Scientist: The target is a TIGR02453 family protein from the Bacteroidota/Chlorobiota group: MQSTYNLSPTFDFLKKISKNNNREWFTKNKAMYEAAYGQLISFADALLVEMNKHDTIETATGKKSLYRIYNDVRFSKDKSPYKNHLAGSLRRATKQLRGGYYYHIEPGNSFLAGGFWAPNAEDLLHIRRHLSEDPKTLKKILNQPVFKKTFGSLLGEQVKTAPRGFDITDPAIELIRNKQFIVKHTFTNEEVLSQNFHVTVSNTFKKMRPYLDYMSEILTTDLNGEAL

The starting minibinder is: MKIIIFYAIDKDGYRLKIILKQDDDINDDESENELIIYDKDGKELSREILPFAELFGLFILLILGEPPFFKNIETIQL

Co-folded model of the target and the binder:
């Protein structure tokens, strides 16, 4: 299936805004931004079609998945009015399909990521209890050759020793110490600029599914496997 | 309603507090979330109410080490 988008204008715009990150330049060049963003909307629409072949996505359109380019000045050191990237996220449909998908378009630094970014204290305790009871299932998923080659290891921070209520000698302690449960895959500029990039991104997200589905099962069941 | 409070401190001592609301009955795009910045002495420099998507995007970048690295201090469920 041939693509109806071309992300070269998106890359070109992002390179220029990074060198000219001020309101006067952006206002004068707004047509370039609109063309670049329009191509990204078309990509996101095509990605959404592909994603719905293997998942159920609540996000209704490609445009609704996308973040805005505008920064508010939030840090005392960073006063740039515009982002140096464009990105979006896709939400899975239903409370039973936990986790999320993130995609990020930036020249020289494009990637996707997914998983469980900020489980609250209740969810984190629930994950840790399940892992203490059965670490083997998640370990097997993470060590599948395709998964490991695509994503490497889980990303995020760990507590330094053992979380409250868990023993440092627990066989699952290295998984239990995680604060986040995230994976990432980086793309080359050549991949991003190809006409089939939406398929590449969707196929890469699909490789997360055994992981996302297992963690969703953990988060939505008690230790006896009954729905919460 | 669940409220997640995330604290981070950058290498220069500036502090960030993100307050995210999770409600089973409210769409994430409709929730009101806060970003609060403090200087190294604890003085509030700014406070903004922002859409979930904007703060979630920022949170993703902070966890991945982009922009200035922050340490996750605490998640609080209310």

Every structure and effect we discuss comes from a computed prediction of the interface, not a measurement.

Consider F56M, in the binder's helix, where phenylalanine rests against target W117. Does it raise, lower or preserve predicted binding?

Colleague: It preserves it. Methionine also lies against target W117, so either hydrophobic side chain seems to serve. The starting design remains the running best.

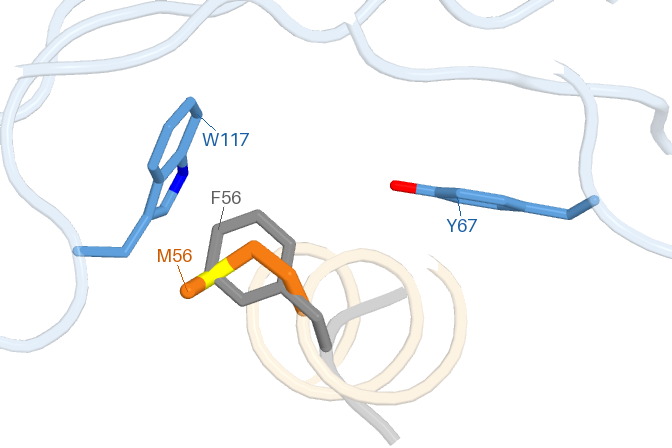
F56M beside target Y67 and W117, with the old side chain gray, the new one orange and target residues blue. Each close-up shows one of several predicted models, with close polar atoms joined by dashes; the text follows the consensus of the predictions, so the two can differ.

Scientist: Binder K71, in the fifth strand, has no consistent target contact. Is predicted binding weaker or stronger with K71Y?

Colleague: Neither, so we keep lysine. The binder shifts on the target, but tyrosine finds no lasting partner either, which may be why it adds nothing.

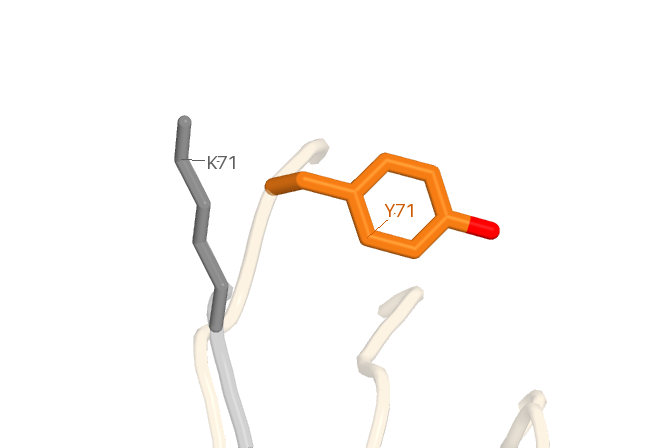
K71Y, with the old binder overlaid on the new pose and no target residue near enough to draw.

Scientist: L61, in the binder's helix, grazes target H85, Y102 and H104. How would L61Q alter engagement?

Colleague: It weakens predicted engagement, and the variant has no reliable placement. Leucine's contacts are light, but a polar amide may be a poor substitute beside these rings.

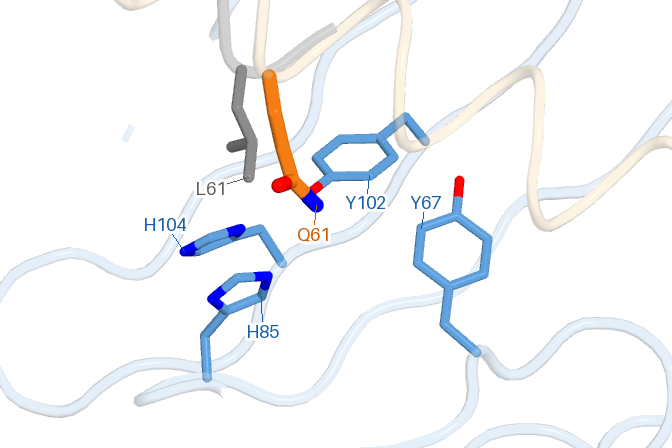
L61Q near target Y67, H85, Y102 and H104.

Scientist: E54, in the same helix, forms a salt bridge with target K83. Does E54W favour binding or disfavour it?

Colleague: It is predicted to disfavour it, with no trustworthy pose to inspect. Losing the negative charge or adding a bulky ring could be responsible.

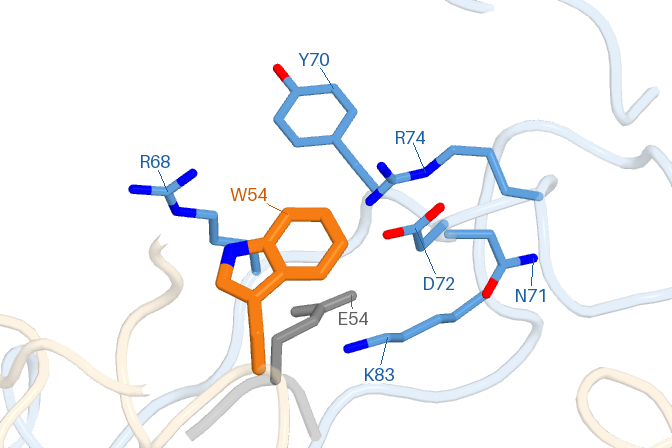
E54W among target R68, D72, R74 and K83.

Scientist: Consider L50G, in the binder's fourth strand, where leucine only brushes target D72. Does predicted binding rise, fall or hold?

Colleague: It falls, and the binding pose becomes uncertain. So faint a contact hardly explains that. Flexible glycine, lacking a side chain, may instead destabilise the strand.

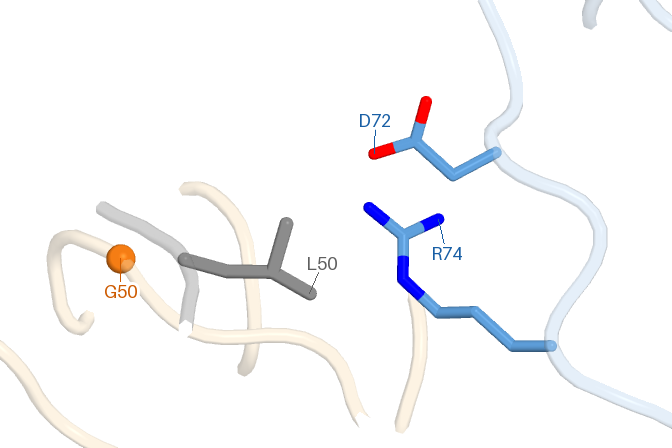
L50G near target D72 and R74, with the variant overlaid on the earlier pose.

Scientist: L45, on that strand, has no regular partner on the target. Weaker or stronger: the binder with L45R?

Colleague: Neither, by prediction. Arginine makes no lasting contact either, which probably explains the tolerance. The running best is still the starting design.

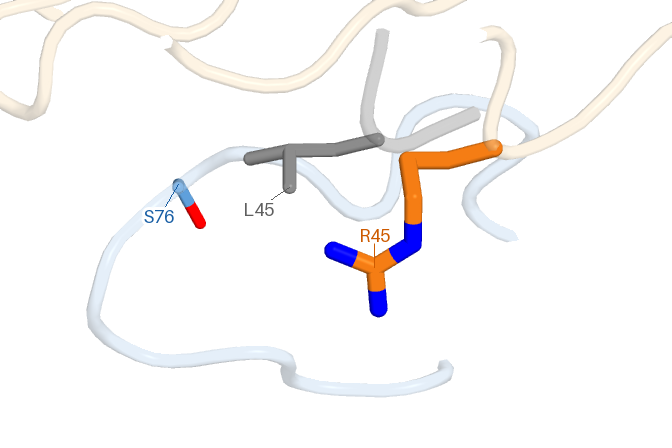
L45R near target S76.

Scientist: I60, in the binder's helix, nestles against target Y102 and W117. What would I60Y do to engagement?

Colleague: It is predicted to weaken it, leaving no dependable pose. Tyrosine is larger and has a polar tip, so it may not fit where isoleucine meets the two rings.

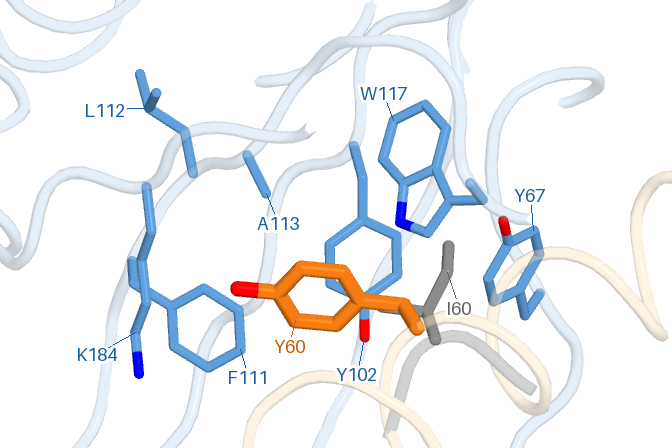
I60Y among target Y102, F111, A113 and W117.

Scientist: A53, also in the helix, touches target Y67. Does A53K favour binding or disfavour it?

Colleague: It favours predicted binding, and this variant becomes the running best. Lysine keeps the contact with target Y67 and hydrogen-bonds to the backbone of target K64 and L66. Its long chain probably lies along the ring while delivering an amino group to carbonyls that alanine cannot reach. Elsewhere, binder T75 and Q77 gain hydrogen bonds to target E157 and the P119 backbone, respectively.

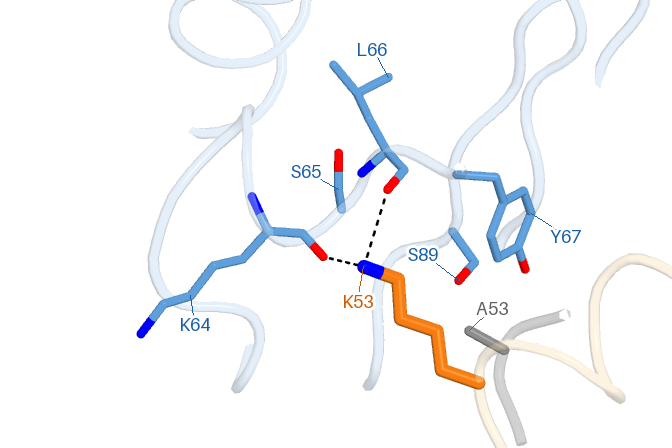
A53K beside target K64, S65, L66 and Y67.

Scientist: With A53K carried forward, consider D28G. This binder loop aspartate lies against target R91 in a salt bridge. Is binding raised, lowered or preserved?

Colleague: Preserved, in the prediction. Glycine hardly reaches target R91, suggesting the salt bridge contributes little, as is common where water competes for the charges. We retain aspartate.

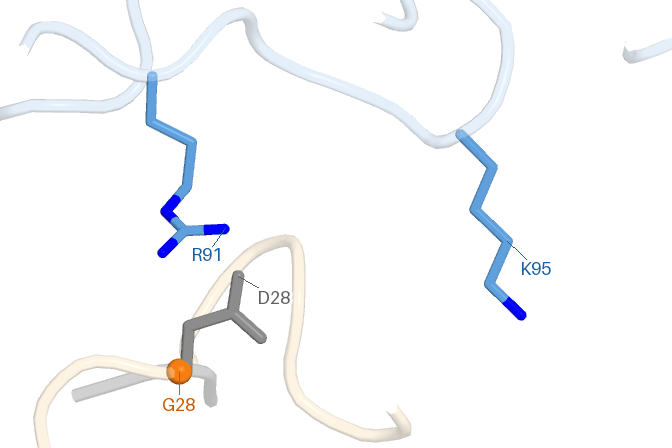
D28G near target R91 and K95.

Scientist: E66, in the loop after the binder's helix, hydrogen-bonds to target N109 and pairs with the charge of target K184. Weaker or stronger with E66V?

Colleague: Predicted binding is weaker. Valine meets target F111 but can make neither polar interaction, and the hydrophobic contact apparently does not compensate.

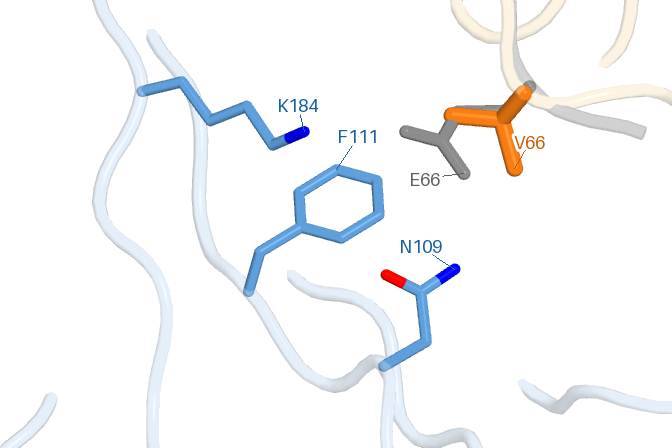
E66V beside target N109, F111 and K184.

Scientist: F6, in the binder's first strand, sits against target A118. How would F6Y affect engagement?

Colleague: It weakens computed engagement, although tyrosine keeps that contact and adds a hydrogen bond to the same residue's backbone. Binder Y14 and L58 lose their respective contacts with target S76 and V73. Stripping water from the hydroxyl may also cost more than the new bond returns.

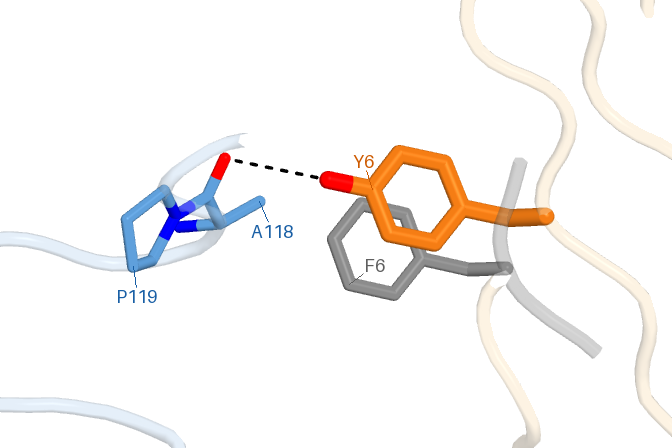
F6Y beside target A118 and P119.

Scientist: Back in the helix, binder K53 holds target Y67 and the backbone of target K64 and L66. Does K53I favour binding or disfavour it?

Colleague: It disfavours it in the prediction. Isoleucine still touches target Y67 but loses the backbone hydrogen bonds. Both alanine and isoleucine trail lysine, suggesting that its reach and amino group matter.

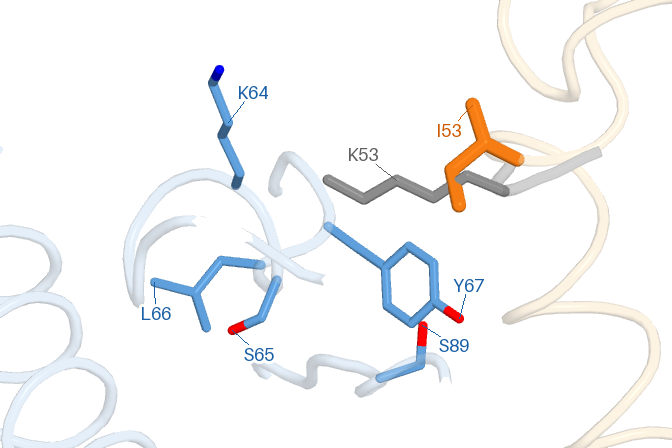
K53I beside target K64, S65, L66 and Y67.

Scientist: Consider L61F, where the binder's helix leucine lightly contacts target H85, Y102, H104 and F111. Does it raise, lower or preserve binding?

Colleague: It lowers predicted binding, and the variant cannot be placed with confidence. Polar glutamine and bulkier phenylalanine both fare worse, so the site seems to need a hydrophobic side chain of about leucine's size and shape.

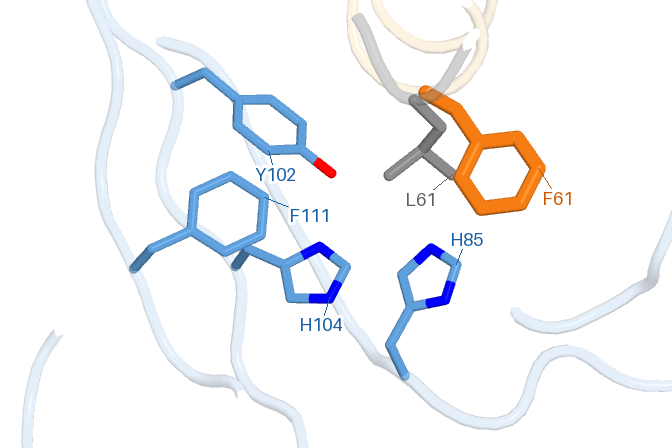
L61F among target H85, Y102, H104 and F111.

Scientist: N72, in the binder's fifth strand, makes no persistent target contact. Is the variant with N72L weaker or stronger?

Colleague: Stronger, by prediction, making A53K/N72L the running best. Leucine just reaches target E157 and Q180, and binder P68 now meets target V73, though binder T75 loses its hydrogen bond to target E157. Better packing at the edge is plausible, but these contacts explain the gain only weakly.

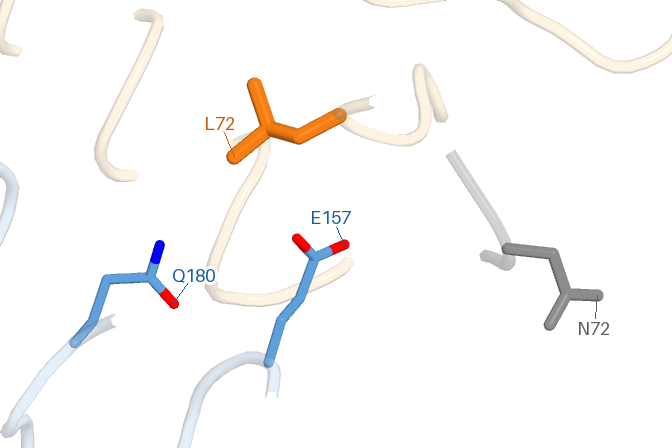
N72L near target E157 and Q180, with the old binder overlaid on the new pose.

Scientist: In that design, L50 on the binder's fourth strand skims target R68 and D72. How would L50Y alter engagement?

Colleague: It leaves predicted engagement about the same, so leucine stays. Tyrosine rests on target D72 and hydrogen-bonds to its backbone, without net benefit. With tyrosine tolerated and glycine costly, supporting the strand may matter more here than touching the target.

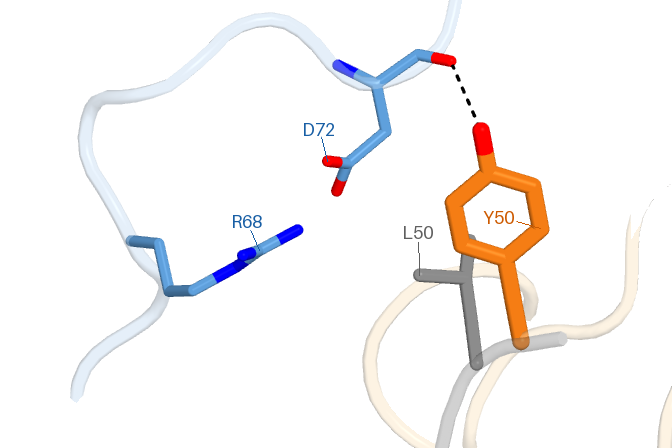
L50Y beside target R68 and D72.

Scientist: P67, in the loop following the binder's helix, has no stable contact with the target. Does P67H favour binding or disfavour it?

Colleague: It favours predicted binding by a large margin, and A53K/P67H/N72L becomes the running best. Histidine has no stable partner either, so direct contact does not explain it. Elsewhere, binder D10 gains a salt bridge to target K79, and binder K2 and I4 settle against target N120 and A118, respectively. Like-charge pairings disappear between binder K11 and target K77 and between binder E48 and target D72, although binder D12 also loses its salt bridge to target K77. Replacing rigid proline may let the loop relax and the binder seat better.

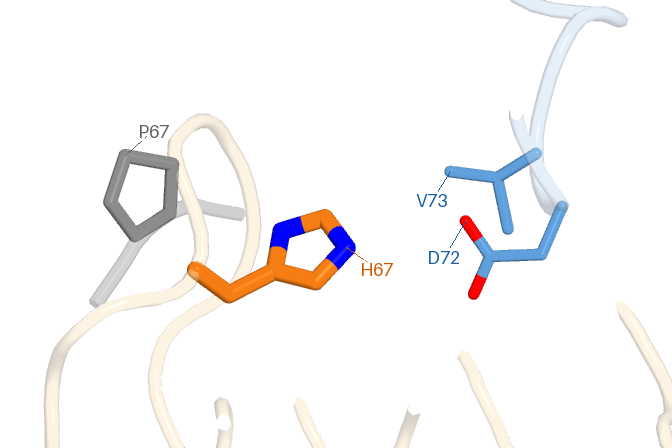
P67H near target D72 and V73.

Scientist: Consider K2Y, in the binder's first strand, where lysine touches target N120 and forms a salt bridge with target E122. Does predicted binding rise, fall or hold?

Colleague: It holds, and we keep lysine. Tyrosine touches both target residues and hydrogen-bonds to E122, apparently a fair exchange for the salt bridge.

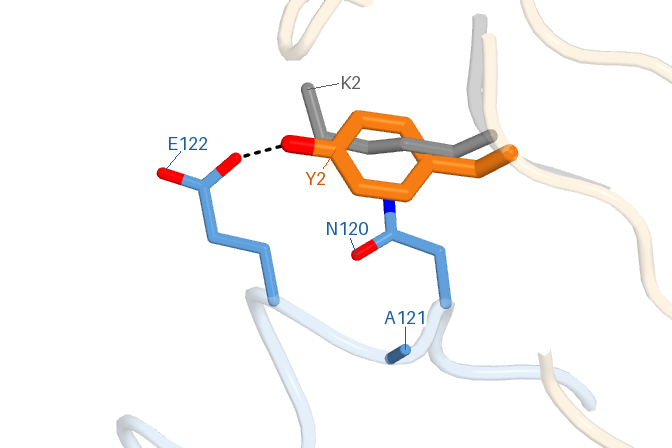
K2Y beside target N120, A121 and E122.

Scientist: Which variant is best overall?

Colleague: A53K/P67H/N72L, which has a confidently modelled interface and far better predicted binding than the start: MKIIIFYAIDKDGYRLKIILKQDDDINDDESENELIIYDKDGKELSREILPFKELFGLFILLILGEHPFFKLIETIQL

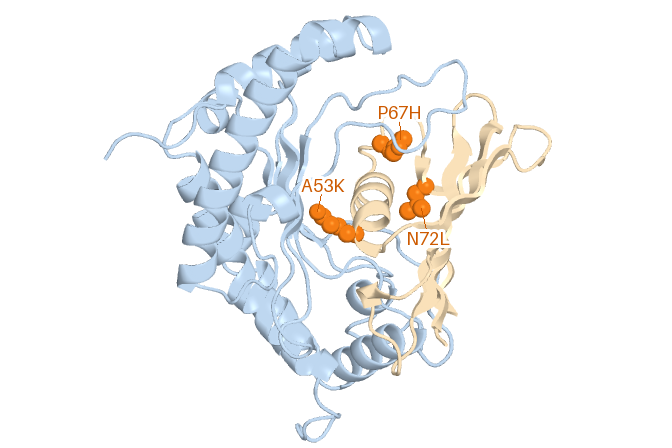
The whole complex, with the target pale blue, the binder pale orange and the A53K/P67H/N72L side chains as orange spheres.

Scientist: What does this target want from a binder?

Colleague: The predictions favour a helix with a closely fitted hydrophobic face. Binder F56, I60, I63 and L64 gather around target W117, with I60 also reaching target Y102 and L64 reaching target F111. Binder position 56 accepts methionine, but 60 prefers isoleucine to tyrosine, and 61 prefers leucine to glutamine or phenylalanine.

Around that face, they favour particular polar side chains on the binder: lysine at 53 for the backbone of target K64 and L66, glutamate at 66 for target N109 and K184, and glutamate at 54, which pairs with target R68 in the best variant. They also favour leucine at binder position 72, beside target E157, and especially histidine over proline at 67, probably for an indirect reason.

They argue against crowding the helix with larger rings, putting glycine at binder position 50 or adding a hydroxyl to binder F6. Binder positions 2, 28, 45 and 71 tolerate the changes tried. An extra hydrogen bond alone, as F6Y and L50Y show, is no assurance of stronger predicted binding.